Student: What surface does this 70-residue minibinder cover on its target, a bacterial NAD(P)-binding domain-containing protein?

The target sequence is: MTILITGAGGTVSRAVLRSLEGTADVRVLVRDPAKAPSGVEVAVGDLDEPATLGEAFRGVKTLWVLTPMGPHAPHRSMNALWAAKQAGVSHVVRMSAIGAAHDAPTRNGRLHALSDVELAASGLDWTILRPAFFMQNLFGSVNGDILYGALGEGRIGMIDVRDIGAAAAEILRAPERHKGATYTLTGPASISLASVAEDLSRVHGRPIGYERVPVEAAVRSMREAGLPAWDAQVTGEYLVAYAKGWGDYTTPDFETVTGRPATPFIDFARDHQALLGGVRTP

The starting binder is: DEELKELIENLKELLEALHEDGSNDDMIIFAAMIYIYIFKKRARRRRDGDDDDDDEFKELLEIIREFIRR

Structure prediction before any mutation:
Amino acid sequence: MTILITGAGGTVSRAVLRSLEGTADVRVLVRDPAKAPSGVEVAVGDLDEPATLGEAFRGVKTLWVLTPMGPHAPHRSMNALWAAKQAGVSHVVRMSAIGAAHDAPTRNGRLHALSDVELAASGLDWTILRPAFFMQNLFGSVNGDILYGALGEGRIGMIDVRDIGAAAAEILRAPERHKGATYTLTGPASISLASVAEDLSRVHGRPIGYERVPVEAAVRSMREAGLPAWDAQVTGEYLVAYAKGWGDYTTPDFETVTGRPATPFIDFARDHQALLGGVRTP
Amino acid sequence: DEELKELIENLKELLEALHEDGSNDDMIIFAAMIYIYIFKKRARRRRDGDDDDDDEFKELLEIIREFIRR
């Protein structure tokens, strides 16, 4: 039973690969074989070019579909589903986003709604994952003794990407019990950046404060750092929504899938101290 | 000016750590967003509209662009 992983260069798909390591027959889809991960079967193909997908999808039983955020993501998702049907894939697990809906506050959520509906109507067996804000998005947000962020007072059920990978791997190994399920994957608590700063203070053994960054300044900064206008605007849409409490909830879905609690932020922070403002003391 | 140079050095260290961790371009851009914000805030406190900060800002952007395109 071969599992095909798309988006293998991305942080989430790497976490899926790590969680599947040594437990499943895995193939990765890459555009450039020179950039393929080592130690796993590689297939060359491009989701933008459906004619390249036939050989890559041969013999695949279960498919992990992840498409990077962008206006062309529905095109790639459509081609992946078409190739899956041609190859006789039996089950598709799709990486969506929290709150995906036709009236979602973000363009990304609306684009995922299109692809989620397409999958559900495709005749393929399916599972959809809608993860919340990634804890890994906070890497680099501490400078000196201050955590910076553009989330105001918003609380978020933010999730560790390692937990997304673990949940996806559980489903990919045994998809039949997850047929027709949509899971919203959150961490174990809905927390604010003020609470994050408190956790960081405990982990680092020094006071870490929280400075609120205006959304407009964050968006401008992303553009100056090189983020395309579309991506910066969508990120701004998320920041506005989260600051208003849009992500202020948790679900039991990670624990339902995996049988264990999701990783608390303080444990995540302990594991990643160097990227979250950890400094050596003299 | 010493504060801004230290900020630039800290960014280099962070970007190298993110690159070694296997972080993708999005995570590097988010980190860079914070550093650009801090730079502009500190530059405003020192002098309004001073051209001296333009060279340091260009250096900051050059570092970020180099890491994004790796």
């Amino acid at each position: 039973m071969t599992i095909l992983i798309t988006g293998a260069g991305g942080t989430v798909s790497r976490a899926v690969l790590r969680s599947l390591e040594g437990t499943a027959d895995v193939r990765v889809l890459v555009r450039d074989p020179a950039k393929a991960p080592s130690g796993v079967e590689v297939a060359v193909g491009d989701l933008d070019e459906p004619a390249t997908l036939g050989e890559a999808f041969r013999g695949v039983k279960t498919l992990w579909v992840l498409t990077p955020m962008g206006p062309h993501a529905p095109h790639r998702s459509m081609n992946a589903l078409w190739a899956a049907k041609q190859a006789g894939v039996s089950h598709v697990v799709r990486m969506s986003a929290i709150g995906a809906a036709h009236d979602a506050p973000t363009r990304n959520g609306r684009l995922h709604a299109l692809s989620d509906v397409e999958l559900a109507a495709s005749g393929l067996d399916w599972t959809i994952l809608r993860p919340a804000f990634f804890m890994q998005n906070l890497f680099g947000s501490v400078n000196g003794d201050i955590l910076y962020g553009a989330l105001g007072e918003g609380r978020i059920g933010m999730i560790d990407v390692r937990d997304i990978g673990a949940a996806a791997a559980e489903i990919l190994r045994a998809p039949e019990r997850h047929k027709g399920a949509t899971y919203t994957l959150t961490g174990p608590a809905s927390i604010s950046l003020a609470s994050v700063a408190e956790d960081l203070s405990r982990v680092h053994g020094r006071p870490i404060g929280y400075e609120r960054v205006p959304v407009e300044a964050a968006v401008r900064s992303m553009r100056e750092a090189g983020l395309p206008a579309w991506d910066a605007q969508v990120t701004g849409e998320y920041l506005v929504a989260y600051a208003k409490g849009w992500g202020d909830y948790t679900t039991p879905d990670f624990e339902t899938v995996t049988g264990r609690p999701a990783t608390p932020f303080i444990d995540f922070a302990r594991d990643h101290q160097a990227l979250l403002g950890g400094v050596r003391t003299p | 000016d010493e504060e801004l140079k230290e900020l630039i050095e800290n960014l280099k260290e962070l970007l190298e750590a993110l690159h070694e961790d296997g972080s993708n371009d999005d995570m590097i851009i988010f980190a860079a967003m914070i550093y650009i914000y801090i730079f502009k805030k500190r530059a405003r406190r020192r002098r309004d509209g001073d051209d001296d900060d333009d060279d340091e800002f260009k250096e900051l952007l050059e570092i970020i662009r180099e890491f994004i395109r790796r």

Tutor: It covers a patch of helices, loops and strands that mixes hydrophobic, polar and charged side chains. All structures and outcomes here are computed rather than measured.

Student: Binder L7 grazes target N143, and F30, in the binder's second helix, rests against target N137, M222 and T235. Does binding rise after L to W at position 7 and F to Y at position 30?

Tutor: No, predicted binding falls sharply. W7 settles against target N143, but Y30 keeps only N137. Its hydroxyl may suit the greasy M222 poorly, though either replacement could be responsible. The starting design remains the current lead.

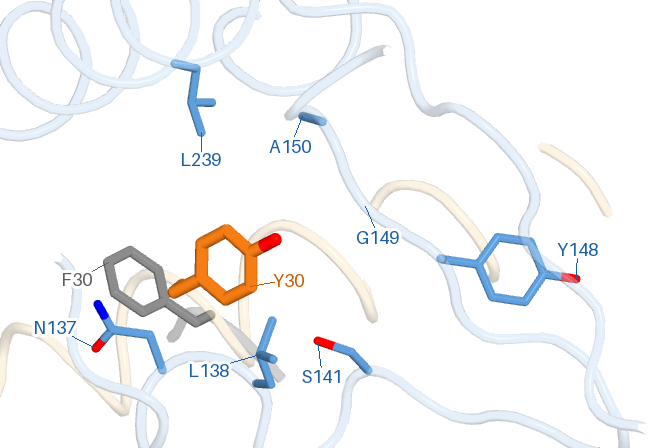
F to Y at position 30 near target N137 and Y148, with the old side chain gray, the new orange and target residues blue. Each close-up shows one of several predicted models, with close polar atoms joined by dashes; a bond that most other predictions lack is treated as absent in the text.

Student: Binder L18 touches target F139 and L275, and I36 meets target S221, E224 and A225. Binder Y37 lies against target Y148, V213, P214 and A217 and hydrogen-bonds to E211. Is L to I at position 18, I to G at 36 and Y to I at 37 a downgrade?

Tutor: Yes, a large predicted downgrade, with no reliable placement on the target. Glycine may loosen the helix, and isoleucine lacks tyrosine's reach.

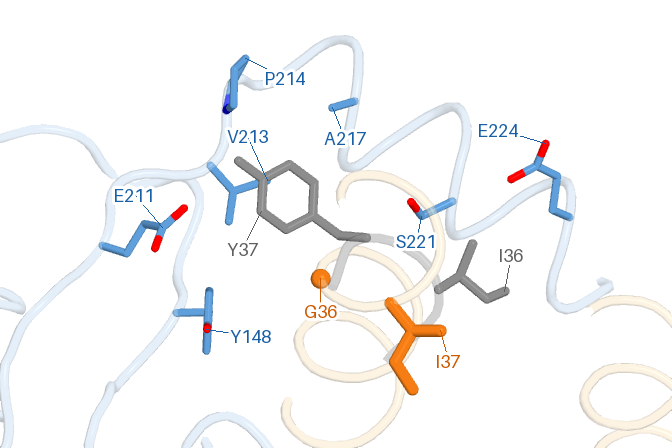
Y to I at position 37 and I to G at 36, overlaid on the earlier pose beside target Y148, V213 and S221.

Student: Binder Y35 hydrogen-bonds to target N143, and K41 forms a salt bridge with target E211. Suppose Y to S at position 35 and K to H at 41 are introduced. What happens?

Tutor: Binding would probably weaken greatly, and the pose becomes uncertain. Both shorter side chains may miss their partners, and histidine is mostly uncharged.

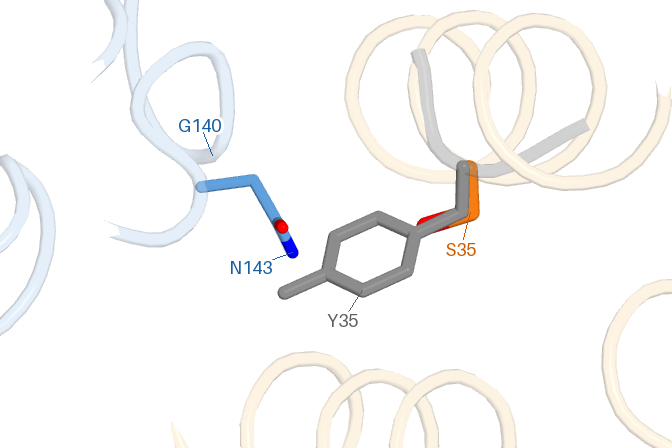
Y to S at position 35 beside target G140 and N143.

Student: Binder loop residue N24 skims target T11, K41 pairs with target E211, and third-helix L61 touches target E224. Would you expect N to K at position 24, K to A at 41 and L to F at 61 to destabilise the complex?

Tutor: Yes, severely, and no dependable pose is predicted. Both variants that remove K41 fare badly, hinting that its charge matters, though neither isolates it.

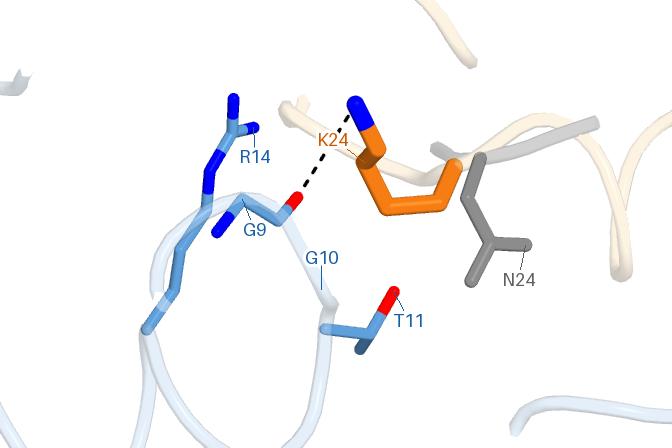
N to K at position 24 near target T11 and R14.

Student: Binder L14, in the first helix, covers target G140, and the backbone of binder G22 hydrogen-bonds to target R14. Does binding rise after L to N at position 14 and G to A at 22?

Tutor: No, it is predicted to fall. Binder N14 has no stable partner, and A22 only brushes target R14. Lost hydrophobic cover or a less accommodating loop could explain it.

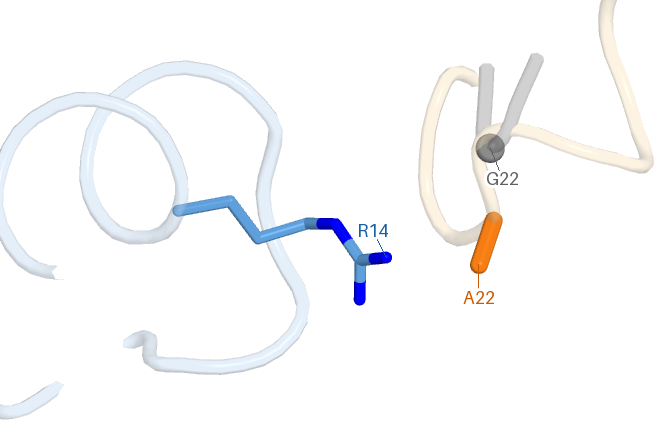
G to A at position 22 beside target R14.

Student: Binder A17 grazes target L275, Y37 bonds to target E211, and I38 lies on target N143 and Y148. Should A to E at position 17, Y to F at 37 and I to K at 38 count as a downgrade?

Tutor: Yes, a steep one in the prediction, leaving the docking unresolved. Phenylalanine lacks the bonding hydroxyl, and lysine may bury a charge.

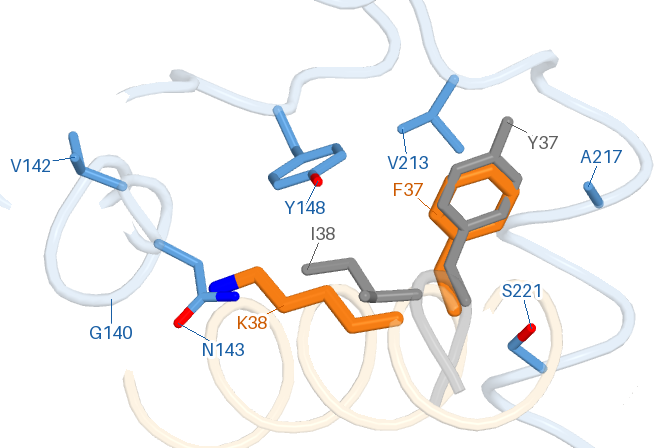
Y to F at position 37 and I to K at 38 near target N143, Y148 and V213.

Student: Binder M33 contacts target A218, S221 and M222, while I36 contacts target S221, E224 and A225. What would M to S at position 33 and I to V at 36 do?

Tutor: Binding is expected to improve, and this becomes the current lead. S33 keeps target S221 and M222, and V36 keeps S221 and E224. Smaller side chains may seat more comfortably against this target helix, though their contributions cannot be separated.

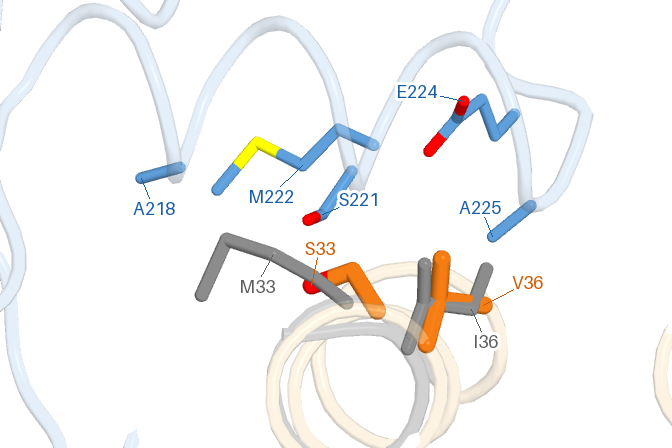
M to S at position 33 and I to V at 36 against target S221, M222 and E224.

Student: Binder Y37 now touches target Y148, V213, A217 and E211, and K40 forms a salt bridge with target E224. Would Y to Q at position 37 and K to H at 40 destabilise the complex?

Tutor: Yes, the modelled complex is much less stable. Q37 retains only target V213, and H40 trades the salt bridge for a hydrogen bond. Both the broad ring and the charge may be missed.

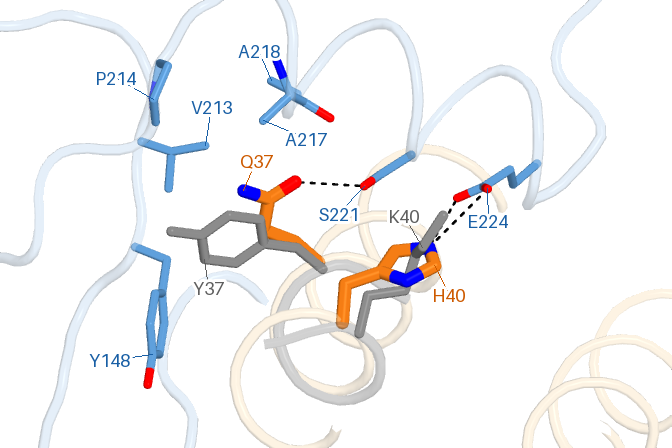
Y to Q at position 37 and K to H at 40 near target Y148, V213 and E224.

Student: Binder L7 brushes target N143, and A31 brushes target F139 and G140. Does binding rise after L to A at position 7 and A to S at 31?

Tutor: No, computed binding drops steeply. S31 gains a hydrogen bond to the target's F139 backbone, but A7 has no lasting contact and Y37 loses its bond to target E211. These small changes hardly explain the drop.

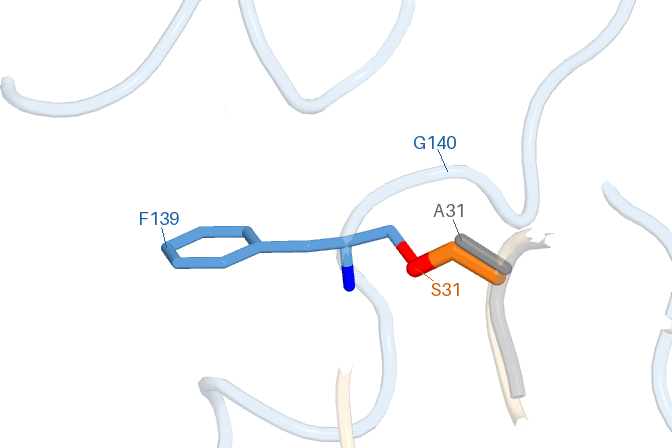
A to S at position 31 beside target F139 and G140.

Student: Binder N10 just reaches target N143, and L14 covers target G140. Is N to E at position 10 with L to F at 14 a downgrade?

Tutor: Yes, a major predicted downgrade. E10 skims target N143 and R280, while F14 adds target F139 and L275. However, the binder shifts, separating its L18 from F139 and breaking Y37's hydrogen bond. The bulky ring may displace its neighbours.

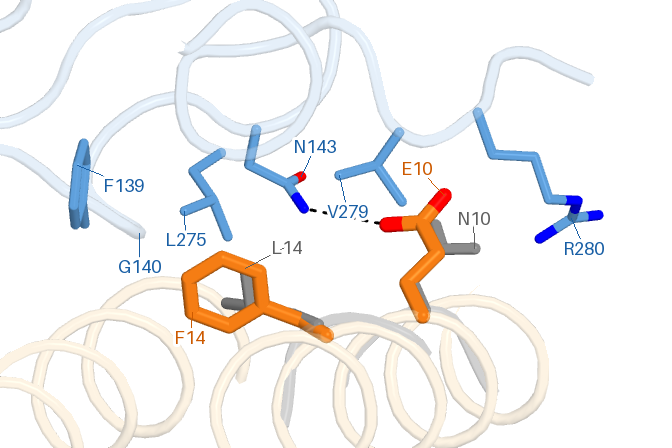
L to F at position 14 and N to E at 10 near target F139, N143 and L275.

Student: Binder D26 sits near the like-charged target D231, I29 touches target A225 and L227, and A32 grazes A225. Suppose D to T at position 26, I to V at 29 and A to D at 32 are introduced?

Tutor: Predicted binding weakens greatly, with no trustworthy pose. Any relief of repulsion may be outweighed by reduced packing and a new charge beside a nonpolar patch.

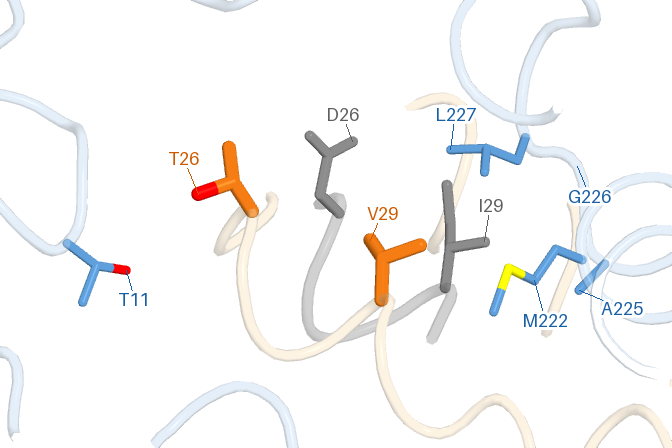
I to V at position 29 and D to T at 26, overlaid on the earlier pose near target A225 and L227.

Student: Binder L18 contacts target F139 and L275, M27 contacts target T11 and Q136, and I38 contacts target N143 and Y148. Would you expect L to M at position 18, M to L at 27 and I to V at 38 to destabilise the complex?

Tutor: No, it is predicted to be stabilised, and this becomes the current lead. L27 and V38 keep their partners, M18 keeps target F139, and binder L14 gains target L275. The hydrophobic fit may be better overall. Y37 loses its hydrogen bond here too, so that bond seems dispensable.

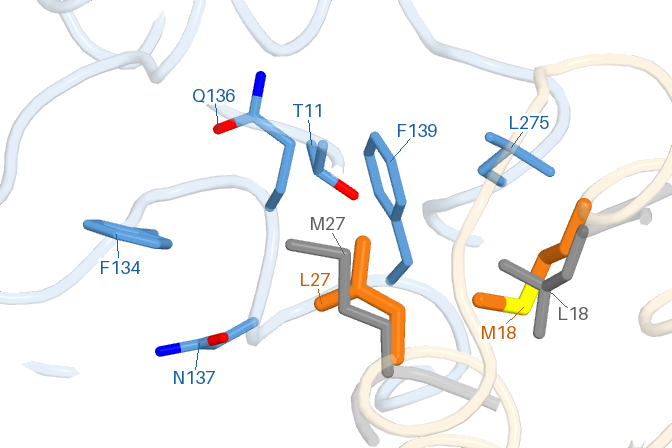
M to L at position 27 and L to M at 18 near target T11, Q136 and F139.

Student: Binder I34 touches target S141 and Y148, while R70 has no regular partner. Does binding rise after I to L at position 34 and R to K at 70?

Tutor: No, it falls in the prediction. L34 loses target Y148 and K70 stays unengaged, suggesting that isoleucine's branching fits better.

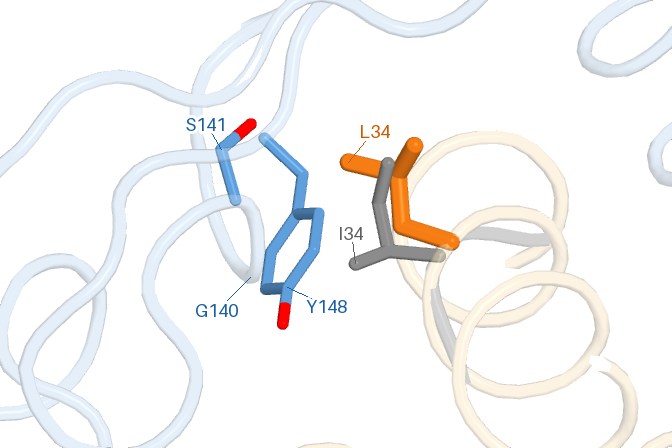
I to L at position 34 beside target S141 and Y148.

Student: Binder E6 has no consistent target contact, and I34 spans target S141 and Y148. Is E to K at position 6 with I to T at 34 a downgrade?

Tutor: Yes, a large one is predicted. K6 stays free, T34 keeps only target Y148, and binder G22 loses its bond to target R14. Leucine and threonine each miss one partner, so position 34 probably needs to reach both.

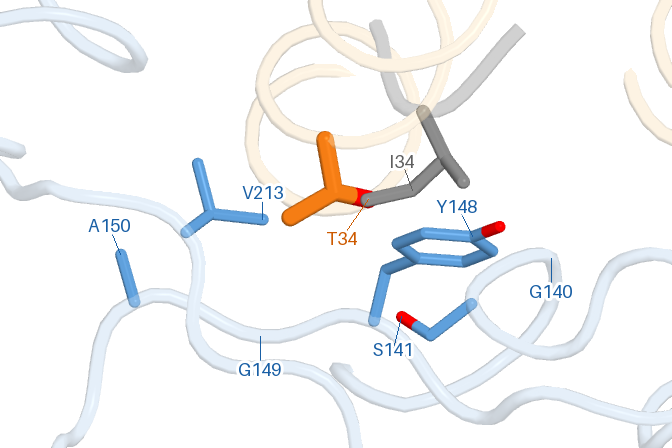
I to T at position 34 near target S141, Y148 and V213.

Student: Binder E13 skims target R280, T281 and P282, and D21 rests on target L275. What would follow from E to L at position 13 and D to E at 21?

Tutor: Little change in predicted binding, so the current lead stays. L13 meets target V279 and E21 adds target F139, but these contacts apparently bring no net benefit.

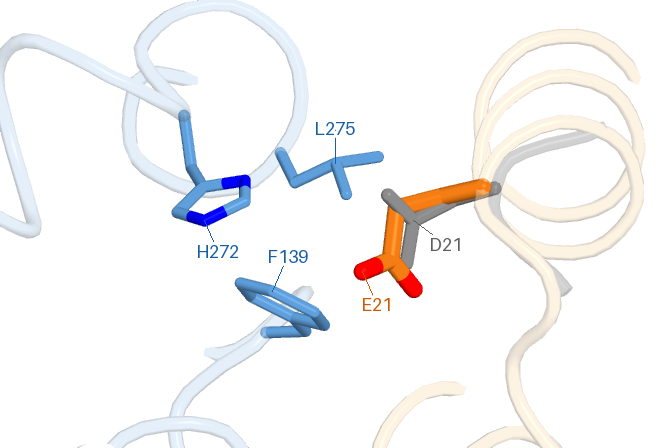
D to E at position 21 near target F139, H272 and L275.

Student: Binder D21 touches target L275, S23 grazes target R14 and F139, and F30 lies on target N137 and M222. Would D to Q at position 21, S to L at 23 and F to L at 30 destabilise the complex?

Tutor: No, modelled stability stays about the same, and the current lead is kept. Q21 makes only glancing contacts, L23 leans on target F139, and L30 retains target M222. Tyrosine loses M222, so hydrophobic contact there may matter more than a ring, although L23 could be compensating.

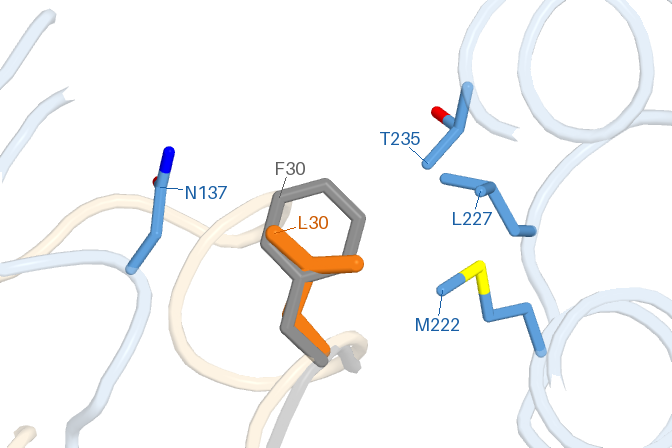
F to L at position 30 near target N137 and M222.

Student: Binder E6 is unengaged, M18 touches target F139, and D21 touches target L275. Does binding rise after E to T at position 6, M to T at 18 and D to Q at 21?

Tutor: No, it is expected to fall heavily. T6 stays free, T18 swaps target F139 for L275, and Q21 hydrogen-bonds to target H272. Since the previous variant tolerates Q21, the short, polar T18 is the likeliest cause.

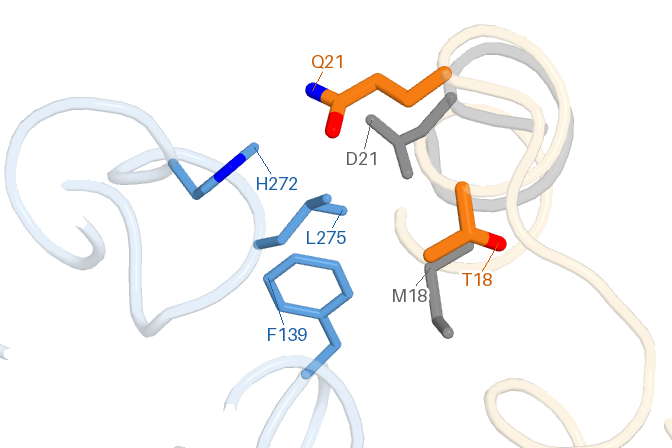
D to Q at position 21 and M to T at 18 near target F139, H272 and L275.

Student: Which design is best overall?

Tutor: The current lead, predicted to bind far better than the start. It carries L to M at position 18, M to L at 27, M to S at 33, I to V at 36 and I to V at 38.

Its sequence is: DEELKELIENLKELLEAMHEDGSNDDLIIFAASIYVYVFKKRARRRRDGDDDDDDEFKELLEIIREFIRR

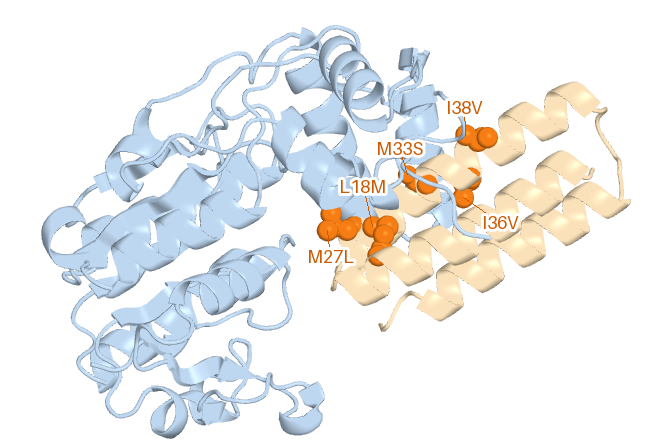
The final complex, with the target pale blue, the binder pale orange and side chains that differ from the start as orange spheres.

Student: So what does this target want from a binder?

Tutor: The predictions favor a largely hydrophobic second helix, with L27 against target T11 and Q136, a nonpolar position 30 against target M222, and I34, Y37 and V38 around target Y148. Compact S33 and V36 suit the target helix around S221, while K40 and K41 supply positive charges for target E224 and E211. Elsewhere they favor binder L14 and M18 over target G140 and F139, and G22 beside target R14.

They argue against polar replacements at positions 14, 18 and 34, extra bulk at 14, new charges at 32 or 38, and losing the ring at 37 or either interface lysine. Because every variant combines replacements, each of these preferences remains an inference.